The target is a pentapeptide repeat-containing protein from Paracoccaceae: MNSRTAIIPSDGQPLRLERAFIRRTVLDGADLTEANLTRADMTGASARGANFKNTILNKTIMRGVDLTGALNITVDQLADALIDDTTILPNYIDRAAVERLQRARRGGLL

The starting binder is a nanobody (VHH): QVQLQESGGGLVQAGGSLRLSCAASGSDSTFNIMGWYRQAPGKQREFVAISVSGVEIYAGSVKGRFTISRDNAKNTVYLQMNSLEPEDTAVYYCNVRDEDGSYWGQGTQVTVSA

A model of the two together, with the target as the first chain:
């Protein structure tokens, strides 16, 4: 585990998808590793089995997104995103944990 | 009315290469998303690659082997397929999207023999 976390180079430049318009698009199995999706609009997209390792989801609109089987997505990442009850989360994600962390971040506890 | 013309499919031995093309006609506007999907016999259509906002997104299974590119002046999207494996055998479908809808080609067969 690298506790001093700099962005660790991978096999290429991170995908720059800030503010990208990706509504209702099927991305099942996509490699989104390290992609920057800050403020991107993914409303209604499908990302079943997609890889979200180290993906930046700050204010990413993920309402209606299907994340069934998504790989490496975390409570921390989802707490940065805009999800609602129409967003389908992978089975290993506790929605209540996401909501608690969202509230903590809005309340300034961290 | 939007029409899509796919070409470039065929039979190739494993390790070989093919280049697919898909030209969109009947629209004055540039499509926000252009991409490729594929369907193997007995399987559901699956995502291969898209070009969106000047960025290329790939399925993990093809990343590093396939390259999507587009020519907006010609409303054309390409898929360069290298290091083909028998598992890449499928009908490949072009897909384009704008604010008004999504349009699909009729598909082109790619067959990769061992």

The site is a run of target loops between Ala6 and Leu32, mixing hydrophobic residues such as Leu17, Phe21 and Leu27 with charged ones such as Arg24 and Asp31. The nanobody meets it with all three CDR loops and part of its framework. Numbering is sequential along each chain, not by an antibody scheme. Every structure and outcome here is a computed prediction, with nothing measured in a lab. All edits are to the nanobody, and each trial is made on, and compared with, the best design so far.

Problem: What happens on changing isoleucine 33 to threonine in CDR1 and isoleucine 57 to threonine in CDR2?

Solution: The modelled interface deteriorates sharply. Ile33 rests against target Thr25, and Ile57 against target Leu17 and Leu32, but the variant cannot be placed reliably. Threonine is smaller and more polar, so lost hydrophobic contact is a plausible cause. The starting design stays.

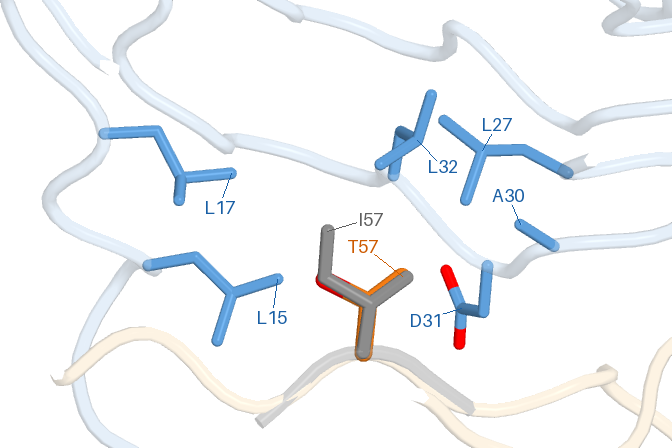
Isoleucine 57 to threonine, laid onto the earlier pose near target Leu17 and Leu32, with the old side chain gray, the new one orange and the target blue. In every panel, a dashed line is a polar contact in that particular model; only those that persist from model to model count as bonds in the text.

Problem: How about isoleucine 33 to tyrosine, with tyrosine 58 to threonine in CDR2?

Solution: The modelled interaction gets much weaker. Originally Ile33 touches target Thr25, while Tyr58 shares a backbone-to-backbone hydrogen bond with target Asp31. No trustworthy pose emerges afterwards, so contacts cannot tell us which edit matters.

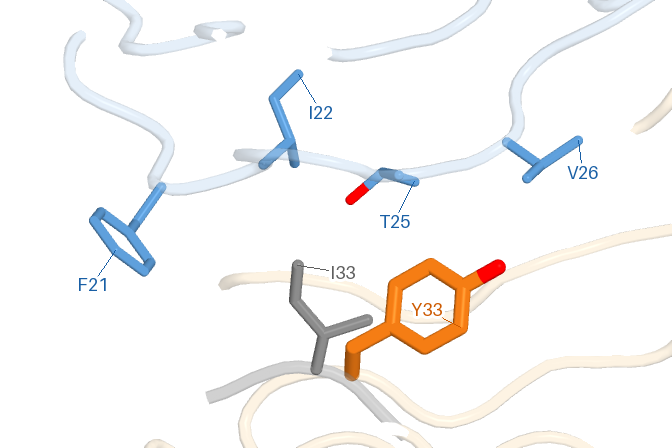
Isoleucine 33 to tyrosine, near target Phe21, Ile22 and Thr25.

Problem: What do asparagine 32 to aspartate and isoleucine 33 to glycine do in CDR1?

Solution: The modelled interface deteriorates. Asn32 hydrogen-bonds to the backbone of target Phe21, whereas Asp32, lacking the amide donor, only grazes that residue. Gly33 has no side chain to reach target Thr25, and binder Ile50 loses target Leu27. Binder Val52 gains contact with target Ile22, and binder Arg97 bonds to target Arg23 and Thr25, but these apparently do not compensate.

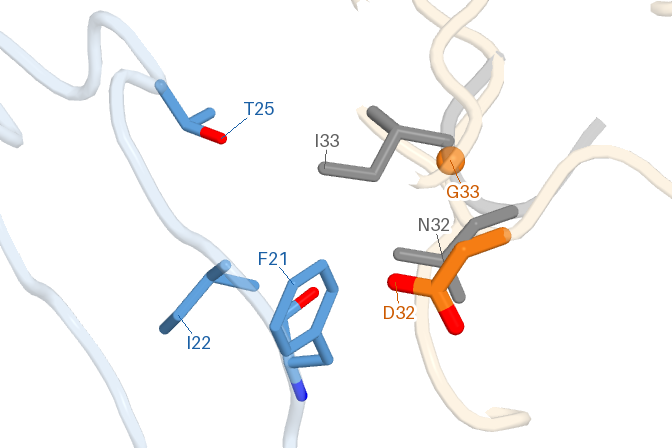
Asparagine 32 to aspartate and isoleucine 33 to glycine, beside target Phe21, Ile22 and Thr25.

Problem: What follows from asparagine 32 to tyrosine and isoleucine 57 to tryptophan?

Solution: The result is a much weaker modelled interaction, with no dependable pose. Large rings replace both the amide that bonds to target Phe21 and the compact side chain against target Leu17 and Leu32. Crowding at either spot could be responsible.

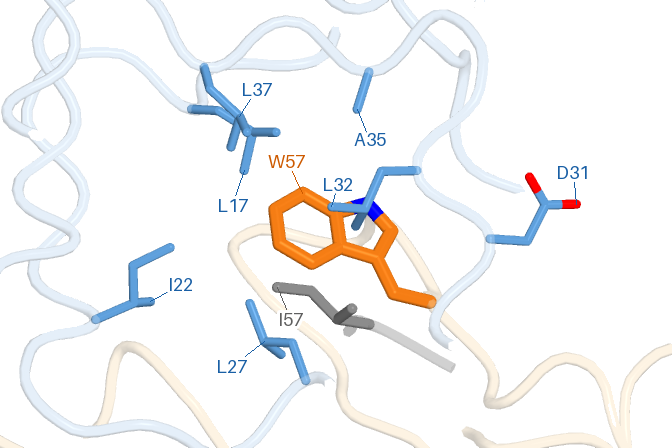
Isoleucine 57 to tryptophan, among target Leu17, Leu27 and Leu32.

Problem: How does CDR2 respond to serine 53 to tyrosine and tyrosine 58 to tryptophan?

Solution: The modelled interface deteriorates greatly. Where Ser53 only brushes the target, Tyr53 lies against target Ala20 and bonds to the Phe21 backbone, while binder Asn32 loses its own bond there. Trp58 keeps the backbone bond to target Asp31, and binder Val52 and Arg97 gain contacts. These changes do not explain so large a drop.

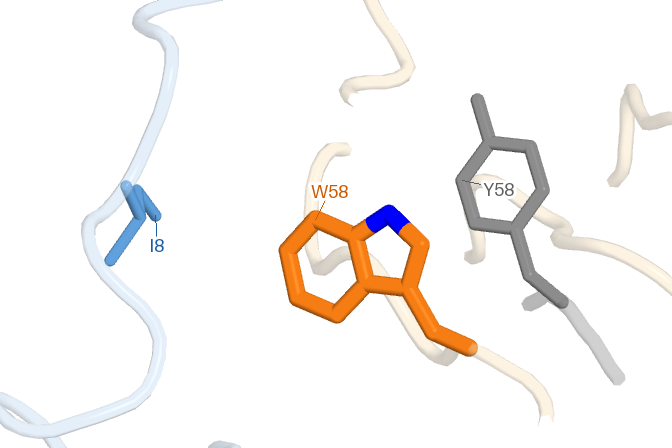
Tyrosine 58 to tryptophan, near target Ile8.

Problem: What about isoleucine 57 to aspartate and tyrosine 58 to arginine?

Solution: The modelled interaction becomes far weaker, and the nanobody's placement is uncertain. In the earlier pose, Asp57 would put a charge against target Leu17 and Leu32. Stripping water from a carboxylate without offering it a partner is costly, a likely factor, although Arg58 may also contribute.

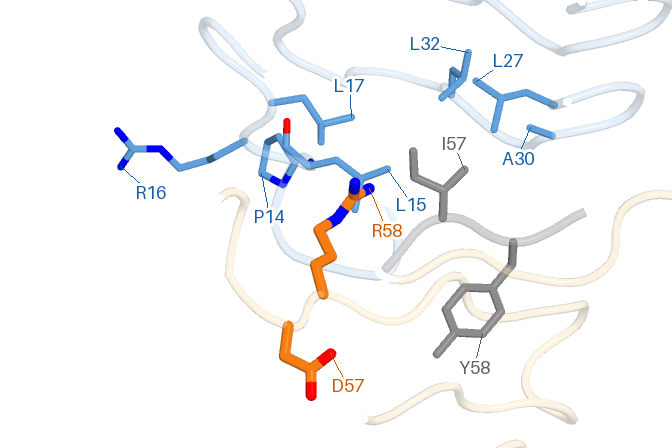
Isoleucine 57 to aspartate and tyrosine 58 to arginine, laid onto the earlier pose near target Leu15, Leu17 and Leu32.

Problem: What comes of asparagine 32 to aspartate with tyrosine 58 to isoleucine?

Solution: This pair weakens the modelled interaction. Asp32 again gives up the hydrogen bond to target Phe21. Ile58 preserves the bond to target Asp31, which uses only main-chain atoms, and binder Arg97 gains one to the backbone of target Arg23. Suspicion falls on Asp32, though it is not tested alone.

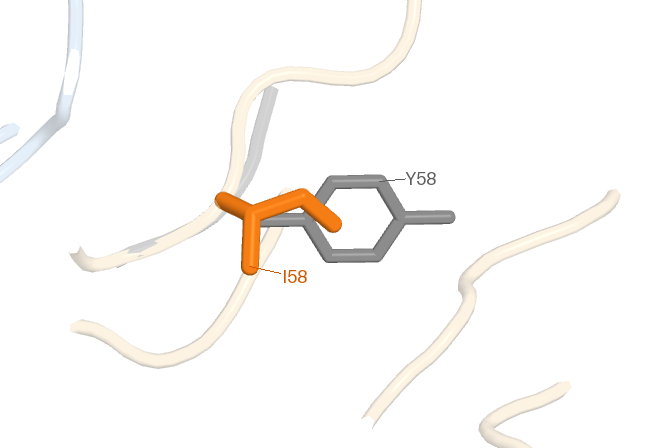
Tyrosine 58 to isoleucine, with no target residue close enough to draw.

Problem: How do valine 55 to isoleucine and isoleucine 57 to leucine fare in CDR2?

Solution: The modelled interface deteriorates badly. Val55 originally sits against target Leu15 and Leu17, beside binder Ile57, but the variant has no reliable pose. Both edits keep the side chains hydrophobic, which suggests that this leucine patch is sensitive to shape as well.

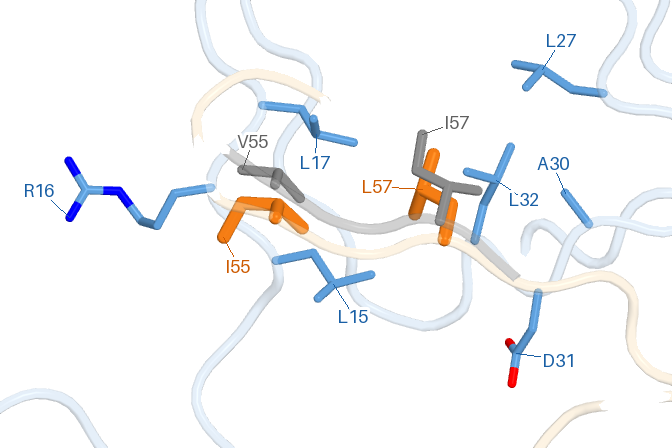
Valine 55 to isoleucine and isoleucine 57 to leucine, beside target Leu15, Leu17 and Leu32.

Problem: What is the effect of isoleucine 57 to threonine with tyrosine 58 to asparagine?

Solution: A far weaker modelled interaction results, and the starting design remains the best design so far. The new contacts are too uncertain to read. Thr57 would bring a hydroxyl to target Leu17 and Leu32, probably a poor match, but its effect cannot be separated from that of Asn58.

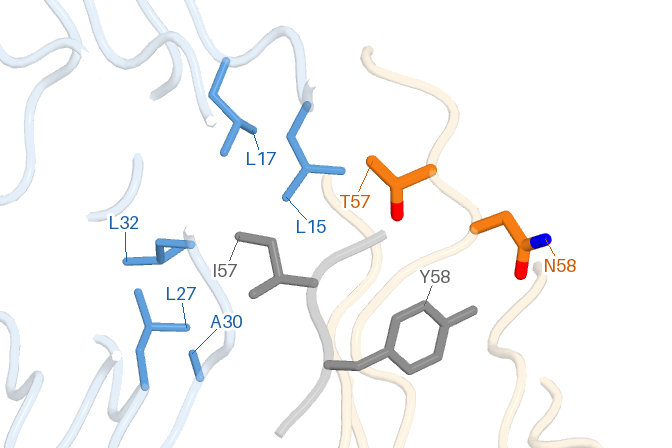
Isoleucine 57 to threonine and tyrosine 58 to asparagine, laid onto the earlier pose near target Leu17, Leu27 and Leu32.

Problem: What happens with glutamate 56 to proline in CDR2 and glutamate 99 to tyrosine in CDR3?

Solution: The modelled interface improves, and both edits are carried forward. Glu99 has no steady partner, but Tyr99 settles against target Phe21, plausibly covering hydrophobic surface that suits a ring better than a charge. Pro56, like Glu56, only skims target Leu15, though it might stiffen the loop. Either edit could supply the gain.

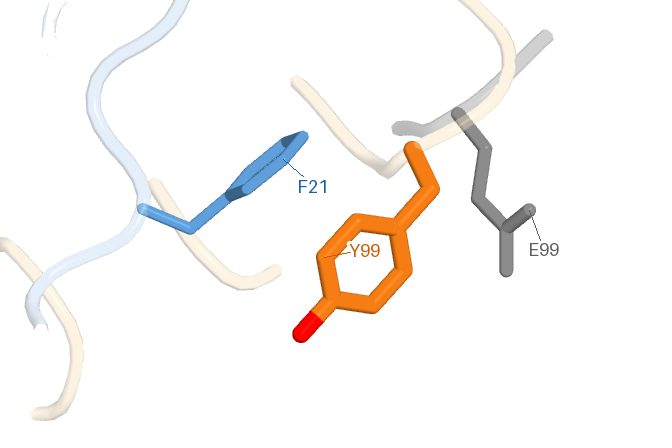
Glutamate 99 to tyrosine, beside target Phe21.

Problem: How does CDR3 take arginine 97 to leucine and tyrosine 99 to aspartate?

Solution: The modelled interaction gets weaker, so neither edit stays. In the best design so far, Arg97 hydrogen-bonds to the backbone of target Arg24, something a leucine side chain cannot do. Asp99 hardly reaches target Phe21, which Tyr99 covers. Both losses probably loosen this loop's hold.

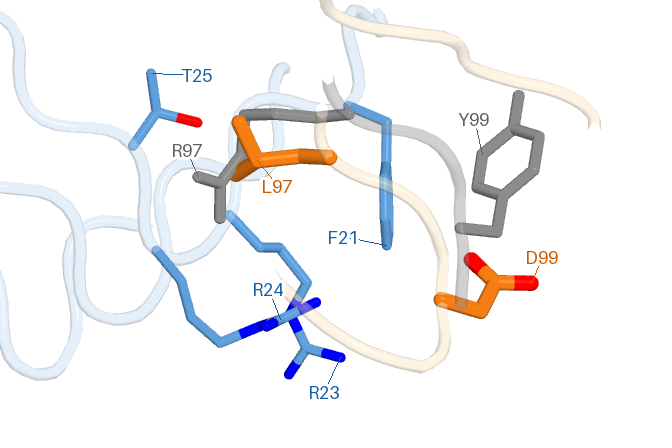
Arginine 97 to leucine and tyrosine 99 to aspartate, near target Phe21, Arg23, Arg24 and Thr25.

Problem: What do isoleucine 50 to valine and isoleucine 57 to valine do in CDR2?

Solution: The modelled interface deteriorates, and the pair is dropped. Ile50 leans on target Leu27, and Ile57 now on target Leu17, Leu27 and Leu32. Each valine is one carbon smaller and makes only glancing contact, suggesting that the patch is left underfilled.

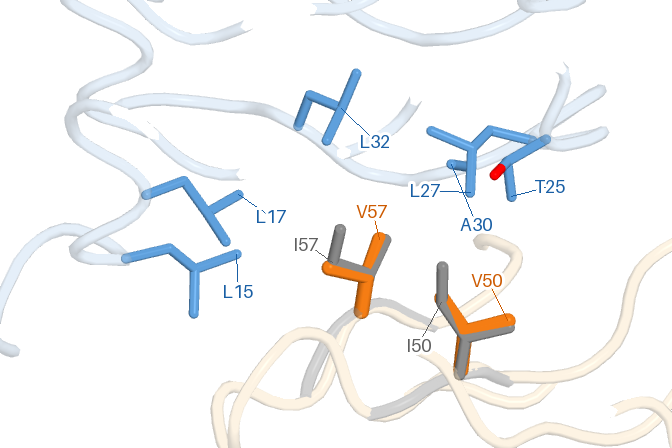
Isoleucine 50 to valine and isoleucine 57 to valine, among target Leu17, Leu27 and Leu32.

Problem: What about isoleucine 57 to phenylalanine and alanine 59 to serine, also in CDR2?

Solution: The modelled interaction weakens sharply, leaving no credible pose. Ala59 only brushes target Gly29 and Ala30, whereas Ile57 nestles among the target's leucines. A rigid ring may not fit there, though a role for Ser59 cannot be excluded.

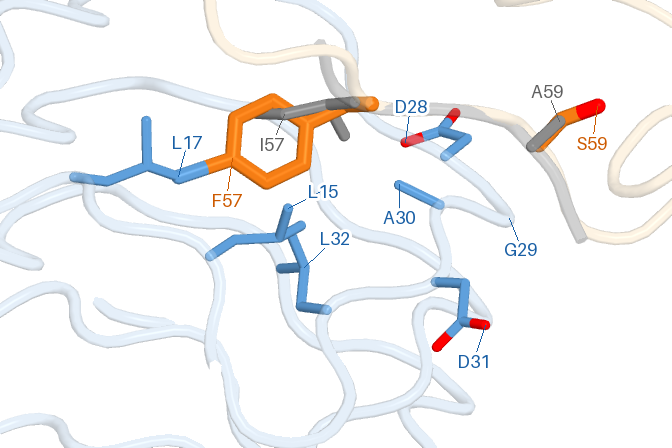
Isoleucine 57 to phenylalanine and alanine 59 to serine, near target Leu17, Gly29, Ala30 and Leu32.

Problem: Where do valine 55 to isoleucine and alanine 59 to valine lead?

Solution: The modelled interface is essentially unchanged, and the edits are not kept. Ile55 touches target Leu15 and Leu17 just as valine does, and Val59 sits closer to target Gly29 than alanine. Since Ile55 is tolerated here, Leu57 looks the likelier cause of the earlier drop when those two came together.

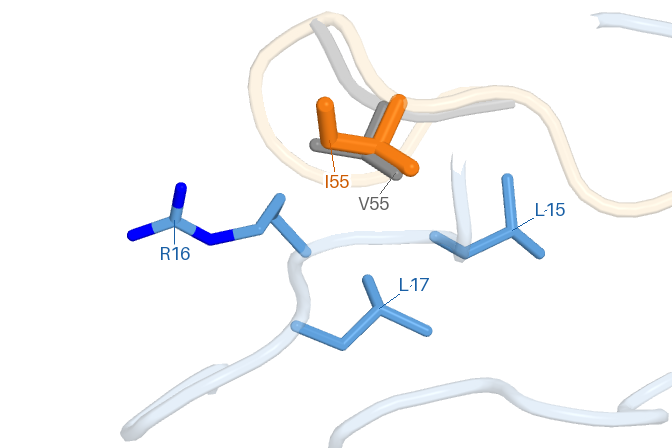
Valine 55 to isoleucine, beside target Leu15, Arg16 and Leu17.

Problem: What follows from tyrosine 58 to isoleucine and tyrosine 99 to leucine?

Solution: The modelled interaction gets stronger, and both edits join the best design so far. Ile58 keeps the backbone bond to target Asp31, and Leu99 still covers target Phe21, so that contact needs no aromatic partner. Binder Pro56 now rests on target Leu15. With contacts so similar, the source of the gain is unclear.

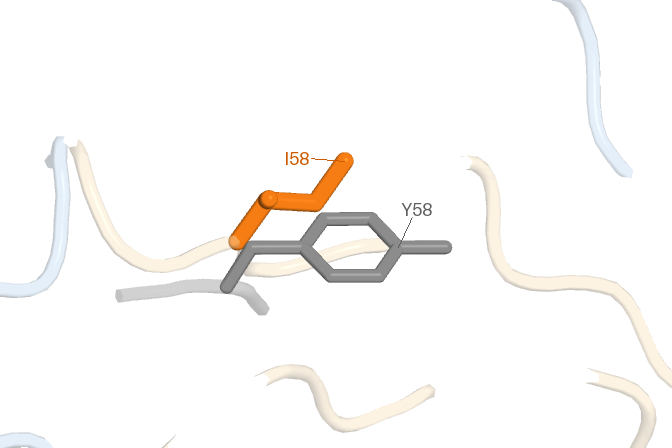
Tyrosine 58 to isoleucine, with no target residue near enough to appear.

Problem: How do isoleucine 58 to lysine and alanine 59 to asparagine fare?

Solution: The modelled interface improves, and both are kept. Lys58 retains the backbone bond to target Asp31 and adds a salt bridge to target Asp11. Asn59 goes beyond alanine's light touch, lying against target Gly29 and hydrogen-bonding to the backbone of target Asp28. Together these polar contacts seem to outweigh binder Ile57 losing target Leu27.

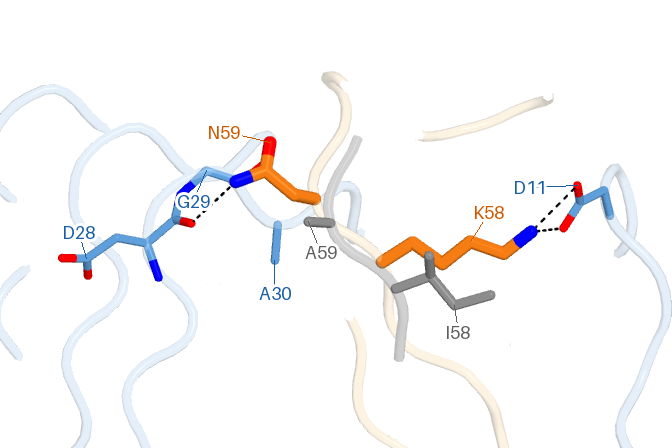
Isoleucine 58 to lysine and alanine 59 to asparagine, near target Asp11, Asp28 and Gly29.

Problem: What comes of proline 56 to serine and asparagine 59 to tyrosine?

Solution: The modelled interface deteriorates steeply, and both edits are discarded. By now Pro56 lies against target Ile8 and Pro9, while Asn59 bonds to target Asp28. The variant cannot be placed with confidence. Serine may loosen the loop, or tyrosine may be too bulky beside target Gly29.

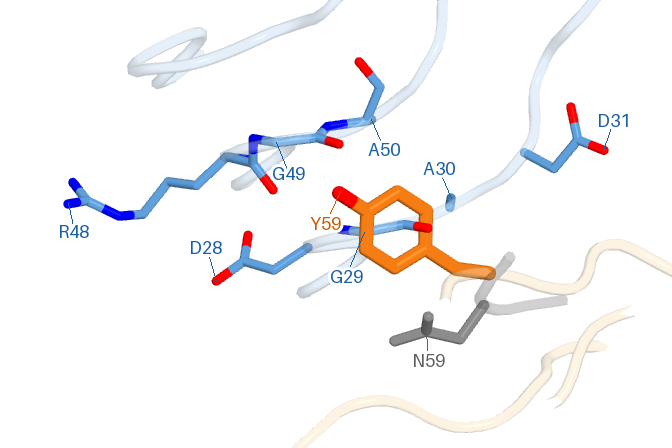
Asparagine 59 to tyrosine, laid onto the earlier pose near target Asp28, Gly29 and Arg48.

The overall best design carries glutamate 56 to proline, tyrosine 58 to lysine, alanine 59 to asparagine and glutamate 99 to leucine. Its modelled interface is confidently predicted and far better than that of the start.

Its sequence is: QVQLQESGGGLVQAGGSLRLSCAASGSDSTFNIMGWYRQAPGKQREFVAISVSGVPIKNGSVKGRFTISRDNAKNTVYLQMNSLEPEDTAVYYCNVRDLDGSYWGQGTQVTVSA

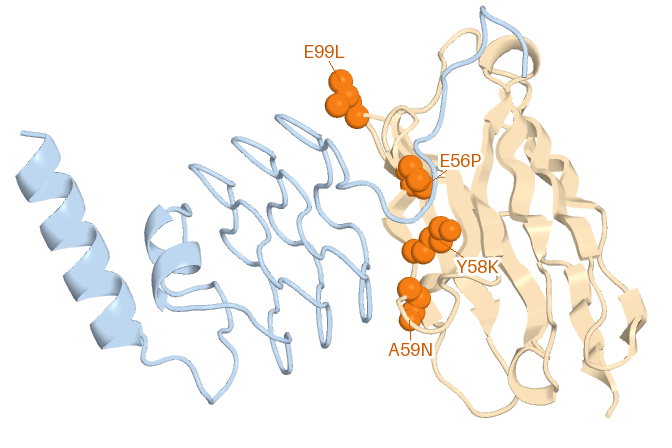
The whole final complex, with the target pale blue, the binder pale orange and side chains that differ from the start as orange spheres.

So what does this target want? The predictions favor closely fitted aliphatic side chains against its leucines: binder Ile50 on target Leu27, Val55 on target Leu15 and Leu17, and Ile57 on target Leu17 and Leu32. They also favor binder Pro56 by target Ile8 and Pro9, and a hydrophobic residue such as leucine at binder position 99, over target Phe21. Binder Ile33, Tyr37 and Phe47 extend the packing.

Around that core, the favored designs hydrogen-bond to the target's backbone through binder Asn32, Tyr37, Asn59 and Arg97, and through the main chain at positions 58 and 60. Binder Lys58 and Lys63 pair with target Asp11 and Asp31, respectively.

The predictions disfavor aspartate at binder position 32, and giving up the contacts at 97 and 99 together. Above all, they favor leaving Ile57 alone. Edits always come in pairs here, so single-residue lessons are inferences, but every variant that replaces it has a weaker modelled interaction, whether the substitute is smaller, larger, polar or just differently branched.